User: The target is a SPOR domain-containing protein from Rhodobacterales.

Target sequence: MQDVDPDTIPAGTRLVQLGAYDSPDVAKQEWDRLAARFGDYLAGKSRVIQLAESGGRNFYRLRAMGFADINDSRRFCSALVAERAECIPVSAK

Starting nanobody, numbered sequentially along the chain: QVQLQESGGGLVQAGGSLRLSCAASRSSSVIYEMNWYRQPPGMQRELVATIISFAFTDYADSVKGRFTISRDRARNTVYLQMNSLKPEDTGVYYCNARAYDLGDYTYYDYWGQGTQVTVSS

Structure prediction before any mutation:
Amino acid sequence: MQDVDPDTIPAGTRLVQLGAYDSPDVAKQEWDRLAARFGDYLAGKSRVIQLAESGGRNFYRLRAMGFADINDSRRFCSALVAERAECIPVSAK
Amino acid sequence: QVQLQESGGGLVQAGGSLRLSCAASRSSSVIYEMNWYRQPPGMQRELVATIISFAFTDYADSVKGRFTISRDRARNTVYLQMNSLKPEDTGVYYCNARAYDLGDYTYYDYWGQGTQVTVSS
Repeated sequence: MQDVDPDTIPAGTRLVQLGAYDSPDVAKQEWDRLAARFGDYLAGKSRVIQLAESGGRNFYRLRAMGFADINDSRRFCSALVAERAECIPVSAK
Repeated sequence: QVQLQESGGGLVQAGGSLRLSCAASRSSSVIYEMNWYRQPPGMQRELVATIISFAFTDYADSVKGRFTISRDRARNTVYLQMNSLKPEDTGVYYCNARAYDLGDYTYYDYWGQGTQVTVSS
């Protein structure tokens, strides 16, 4: 598992978003929970924890990087959603 | 497509409580954000509460400390617990969902039909 600094990710990079949390520590715990549950899918993916803001409050998006193209990210999310996990394909901005 | 059905509105005296529910239909869509809006009589619709994913919550200043948004994954339902109600909380409350549809790869913004909340003094 490799952490990637969201500020280094080129715009347009294919990512998936796995959730949003109040702290980076909670986002990391959720990554570990997902990796235990979906190990084959998350193997070789990089963890991205991205700071965001809503209504003047900070929160943290849990994302994964390492998709070859948009179809790869869509297949990944289809697999997770079929098992009732949250996943949406997104692009870095 | 997602259909949203609000319930739990009604007449309540000031200082009382209500719990609104918004049930989302099952679909190929992944709901990543749920919101409650309200429209007071003669006024524009305003954002009341937000839940992003299942964890991050945010509130309008006028309801902070009195209202709580929560989301039940199993029931595919979002709730708004409204405590210490005031007459200025009167209005039609609307559920809003932002979703990504895995069937057509498109982002959608869905609205319920609203539920009336009336707080008498």

Reply: Every structure and outcome here comes from computed predictions, not from measurements of binding.

User: What does Y32H do in the binder's CDR1, where Tyr32 rests against target Ile88?

Reply: It is predicted to be very harmful, and no reliable binding pose emerges. Histidine is smaller and more polar than tyrosine, so it probably covers the hydrophobic isoleucine less well.

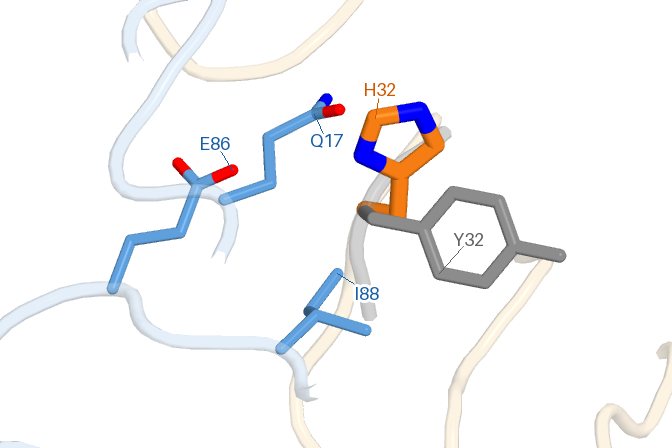
Y32H is shown with target Gln17, Glu86 and Ile88, with the old side chain gray, the new one orange and target residues blue. Only one of the repeated predictions is pictured each time, with dashes for its possible hydrogen bonds; the description keeps to bonds found in a majority of the models.

User: What about S53N in CDR2?

Reply: Binder Ser53 lies against target Gly19 and Ala20 and hydrogen-bonds to Glu86. With asparagine, predicted affinity decreases sharply, and the binder's placement becomes uncertain. The longer side chain may be unable to keep that bond while fitting so close to the target strand.

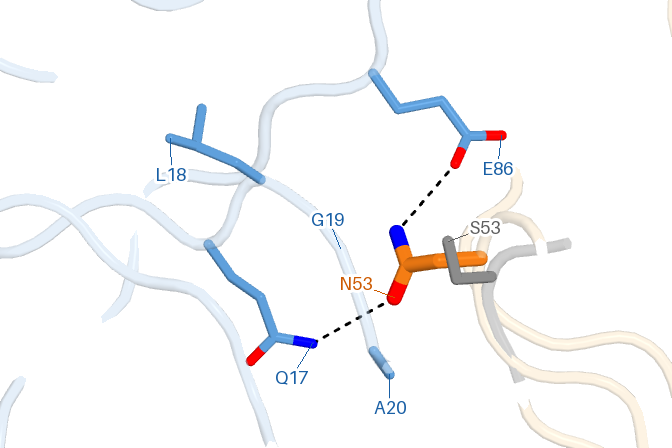
S53N is shown with target Gly19, Ala20 and Glu86.

User: In CDR3, Leu102 touches Val81 on a target helix. How does L102W fare?

Reply: This mutant is expected to be a weaker binder. It has no dependable pose to inspect, but tryptophan's double ring may be too bulky beside the helix.

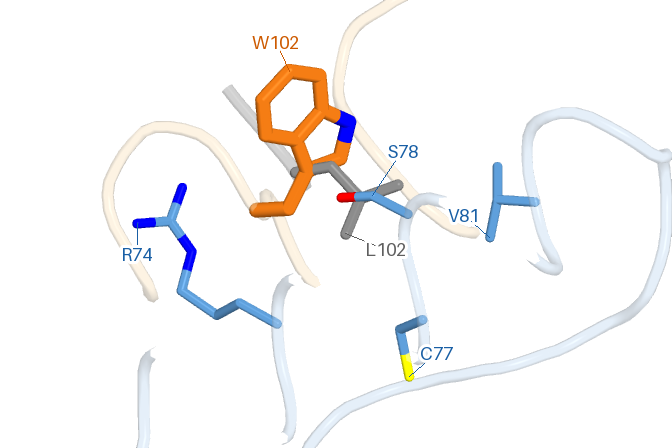
L102W appears beside target Cys77, Ser78 and Val81.

User: And I52W together with Y100W?

Reply: Ile52 in CDR2 contacts target Ala20 and Phe59, while Tyr100 in CDR3 lies on target Ile88 and Pro89. The pair is predicted to be very harmful, leaving no convincing complex. Either tryptophan could crowd its site, and this mutant cannot separate them.

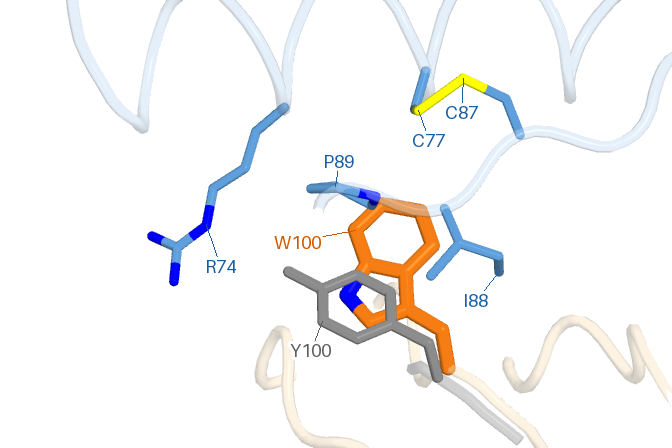
Y100W is drawn with target Ile88 and Pro89.

User: What if L102F replaces the leucine that meets target Val81?

Reply: Predicted affinity increases, making this the best design so far, and Phe102 is carried forward. The ring keeps the contact with target Val81 and also reaches Cys77 and Pro89. It may fit this nonpolar patch without tryptophan's bulk, though the added contacts need not be the cause of the gain.

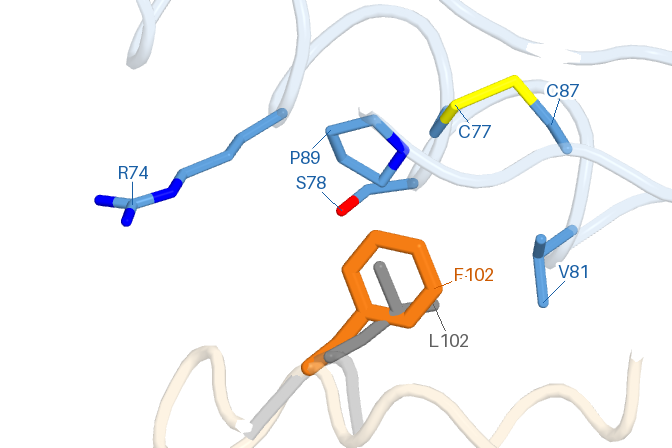
L102F is shown among target Cys77, Val81 and Pro89.

User: Tyr105 in CDR3 leans on target Arg74. What happens with Y105P?

Reply: The mutant is expected to be a much weaker binder than the best design so far, and it cannot be placed with confidence. Proline restricts the backbone and removes its amide hydrogen, which may distort the loop.

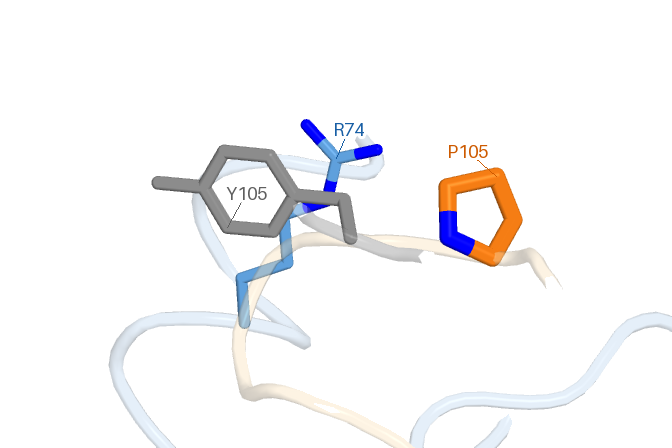
Y105P is laid onto the earlier design's pose beside target Arg74.

User: How about S53L, at the serine that bonds to target Glu86?

Reply: Predicted affinity decreases greatly, with no settled pose. Leucine's side chain cannot form a hydrogen bond and probably needs more room than target Gly19 and Ala20 allow.

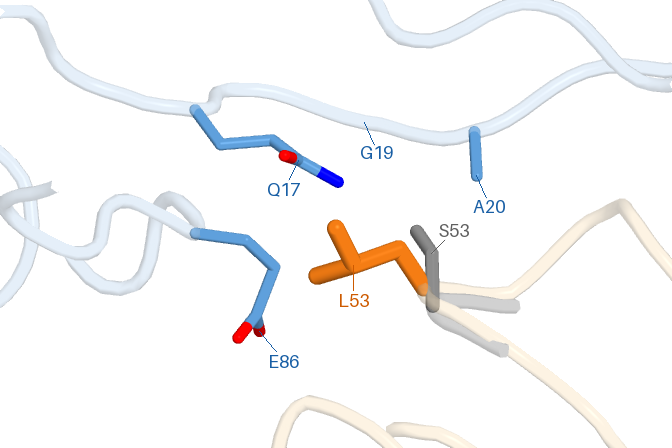
S53L appears with target Gly19, Ala20 and Glu86.

User: What do I52T and D58G do together in CDR2?

Reply: Binder Ile52 sits against target Ala20 and Phe59. Binder Asp58, salt-bridged to target Arg57 in the starting design, now only grazes Ser54, Gly55 and Arg57 of the target. The combination is predicted to be very harmful, and its contacts are uncertain. Threonine may weaken hydrophobic packing, or glycine may loosen the backbone.

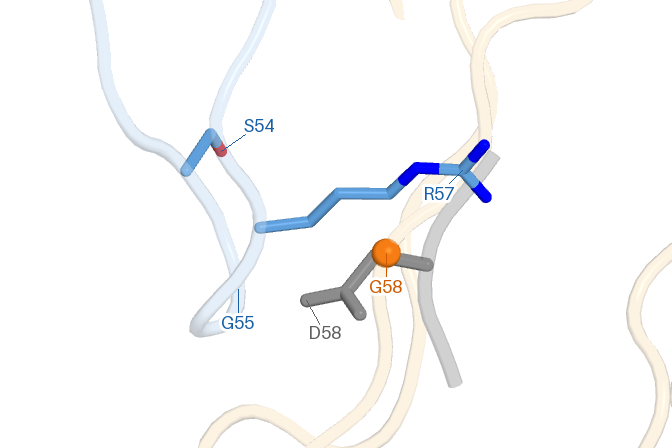
D58G is shown with target Ser54, Gly55 and Arg57.

User: And F54K with Y107I?

Reply: Phe54 in CDR2 brushes target Glu86, and Tyr107 in CDR3 hydrogen-bonds to the backbone of target Pro89. A much weaker binder is expected, and no trustworthy pose appears. Losing the tyrosine's bond could outweigh any attraction between lysine and glutamate, but neither substitution is isolated.

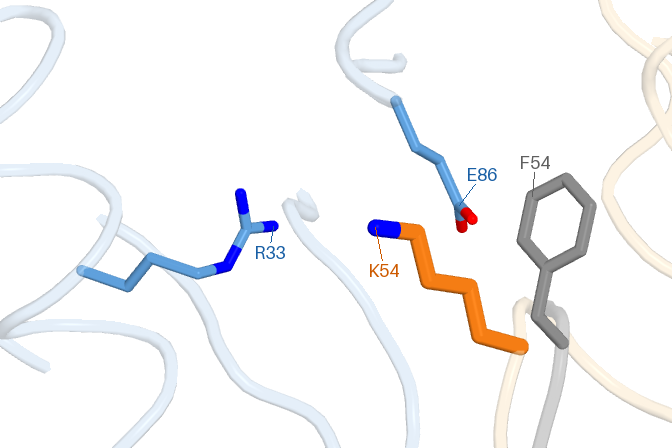
F54K is drawn with target Arg33 and Glu86.

User: What about F56P with Y107E?

Reply: Phe56 in CDR2 nestles against target Ser54, Arg57 and Phe59, while binder Tyr107 bonds to target Pro89. Predicted affinity decreases steeply, and the complex is poorly defined. Two aromatic side chains disappear at once, and proline may also bend CDR2.

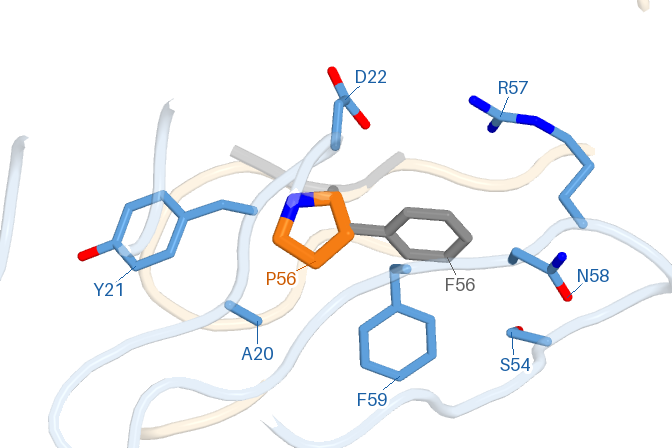
F56P is laid onto the earlier design's pose near target Ser54, Arg57 and Phe59.

User: How do Y100L and F102I fare together?

Reply: Binder Tyr100 covers target Ile88 and Pro89, and binder Phe102 meets target Cys77, Val81 and Pro89. The pair is predicted to be very harmful and yields no reliable pose. Both replacements are hydrophobic, which suggests that shape also matters at one or both positions.

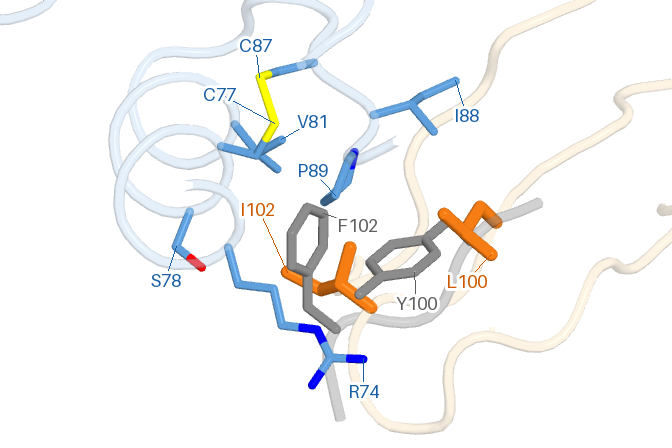
Y100L and F102I appear with target Cys77, Val81, Ile88 and Pro89.

User: What does Y100W do alone, replacing the tyrosine on target Ile88 and Pro89?

Reply: This mutant is expected to be a far weaker binder, with no clear placement. The larger ring probably does not fit tyrosine's site. This substitution could account for the earlier double tryptophan result, leaving the effect of I52W unknown.

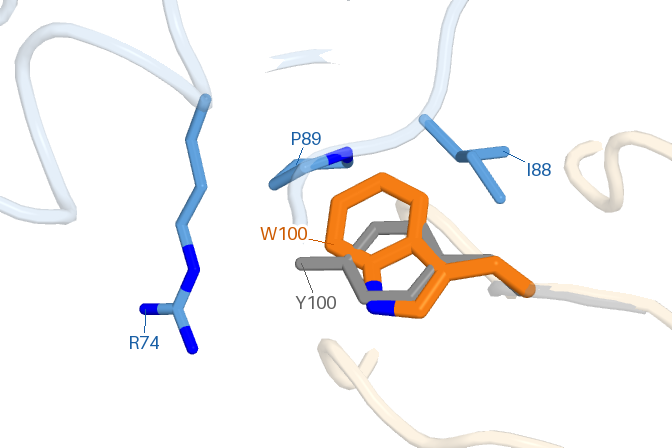
Y100W is shown with target Arg74, Ile88 and Pro89.

User: And S53R, where the serine meets target Gly19, Ala20 and Glu86?

Reply: It is predicted to be very harmful, and the pose is unresolved. Arginine could in principle pair with glutamate, but like asparagine and leucine it seems too large here.

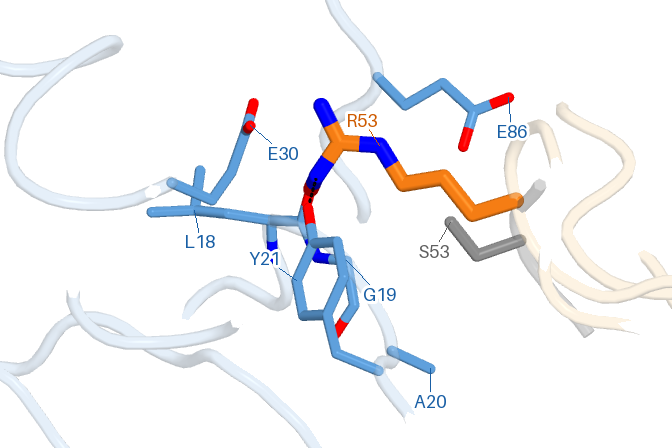
S53R is drawn with target Gly19, Ala20 and Glu86.

User: What about I52K, at the isoleucine touching target Ala20 and Phe59?

Reply: Predicted affinity decreases sharply, and no credible complex emerges. Burying a charge against those nonpolar side chains is probably costly.

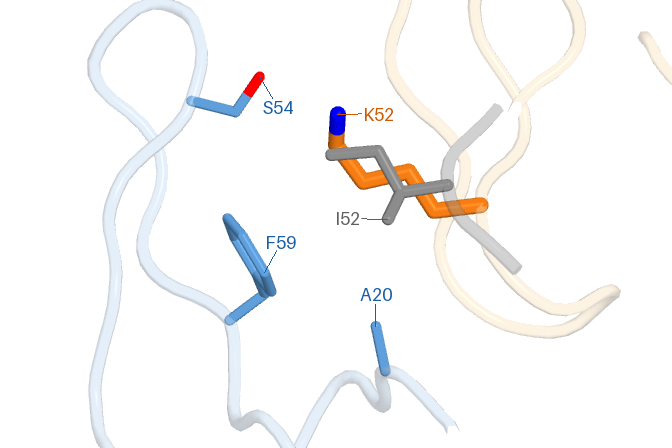
I52K appears with target Ala20, Ser54 and Phe59.

User: F102Q replaces the ring lying on target Cys77, Val81 and Pro89. What follows?

Reply: It is predicted to be harmless, with little change either way, so Phe102 stays. Glutamine touches only target Val81, as leucine does, yet roughly matches phenylalanine. The contacts therefore do not explain the preferences at this position.

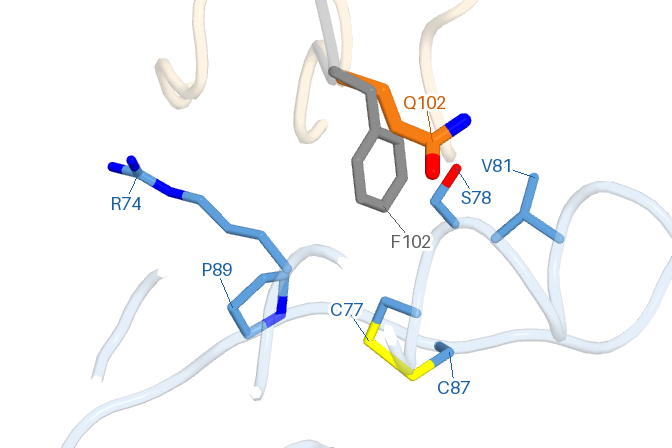
F102Q is shown among target Cys77, Val81 and Pro89.

User: How does S53G fare with A55F?

Reply: Binder Ser53 contacts target Gly19, Ala20 and Glu86, and Ala55 in CDR2 touches target Tyr21. A weaker binder is expected. In the binder, Gly53 only skims target Glu86, Phe55 still meets target Tyr21, and Asp58 gains packing against target Arg57. Losing the serine's bond and snug fit is a plausible cause, although the phenylalanine may contribute.

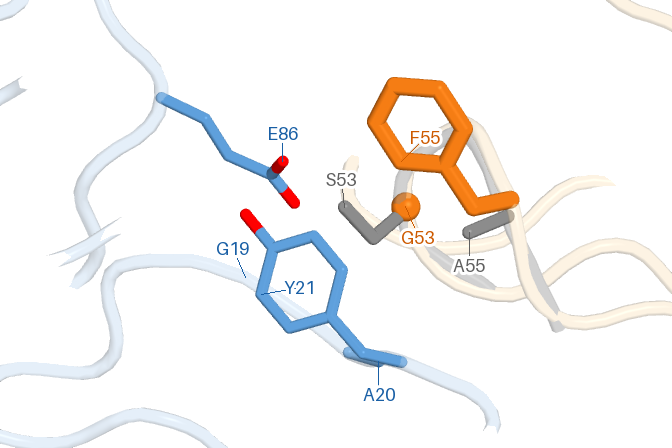
S53G and A55F are drawn with target Gly19, Ala20, Tyr21 and Glu86.

User: What about D58N, at the aspartate grazing target Ser54, Gly55 and Arg57?

Reply: It is predicted to be helpful and joins Phe102 in the best design so far. Binder Asn58 hydrogen-bonds to the backbone of target Ser54 and Gly55 and rests against Arg57. Unlike aspartate, its amide can donate hydrogen bonds, which likely suits the backbone carbonyls there.

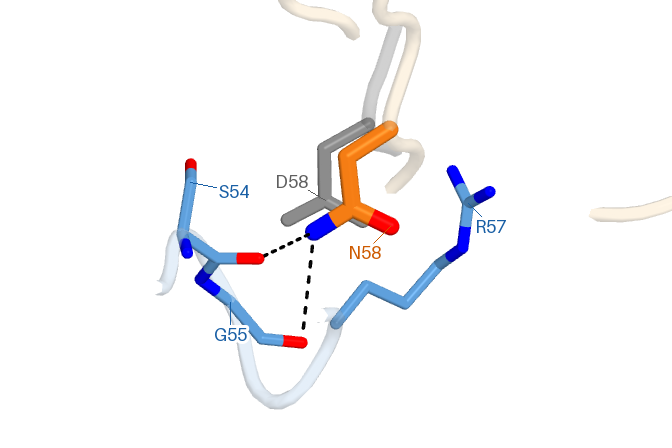
D58N appears beside target Ser54, Gly55 and Arg57.

User: And A55S with F56V?

Reply: Binder Ala55 touches target Tyr21, and binder Phe56 contacts target Ser54, Arg57 and Phe59. Predicted affinity increases, so both substitutions enter the best design so far. Ser55 hydrogen-bonds to the backbone of target Ala20, and Val56 settles against target Ala20, Tyr21 and Phe59. Binder Asn58 loses its bond to target Gly55 and its contact with Arg57. A closer fit along the target strand may outweigh those losses, but neither substitution can be credited alone.

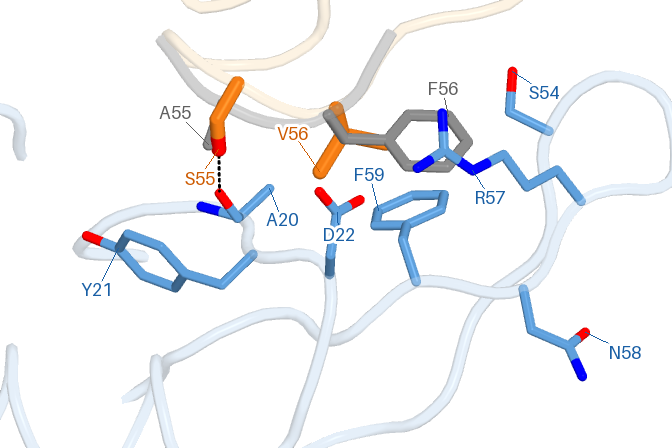
A55S and F56V are shown with target Ala20, Tyr21 and Phe59.

User: What does Y105A do, replacing the tyrosine against target Arg74?

Reply: Predicted affinity is about unchanged, and Tyr105 stays. Alanine still touches target Arg74, so the ring appears dispensable. That supports a backbone explanation for proline's effect here.

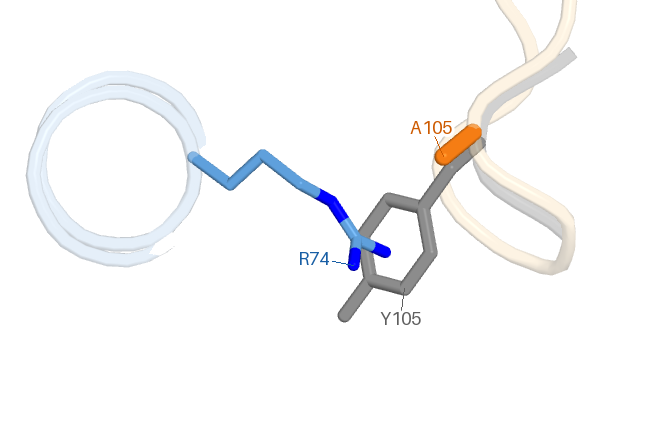
Y105A is drawn beside target Arg74.

User: Which design is best overall?

Reply: The one carrying A55S, F56V, D58N and L102F. It is expected to be a much stronger binder than the starting nanobody, and its interface is modelled with confidence.

Its sequence is: QVQLQESGGGLVQAGGSLRLSCAASRSSSVIYEMNWYRQPPGMQRELVATIISFSVTNYADSVKGRFTISRDRARNTVYLQMNSLKPEDTGVYYCNARAYDFGDYTYYDYWGQGTQVTVSS

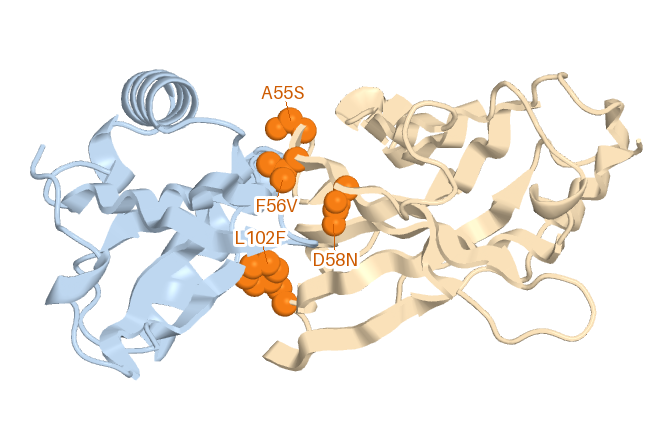
The whole final complex is shown with the target pale blue, the binder pale orange and the side chains that differ from the start as orange spheres.

User: What does this target want from a binder?

Reply: In CDR2, the predictions favor compact hydrogen-bonding side chains: Ser53 for target Glu86, Asn58 for the backbone of target Ser54, and Ser55, assessed only alongside Val56, for the backbone of target Ala20. Nonpolar Ile52 and Val56 on the binder cover target Phe59.

They also favor keeping binder Tyr32 and Tyr100 against target Ile88, and probably Tyr107 for its bond to target Pro89. Binder position 102 accepts phenylalanine or glutamine, and 105 accepts tyrosine or alanine.

The predictions argue against histidine at binder position 32, lysine at 52, larger side chains at 53, tryptophan at 100 or 102, and proline at 105. Overall, they favor close fit and hydrogen bonds to the target's backbone over added bulk.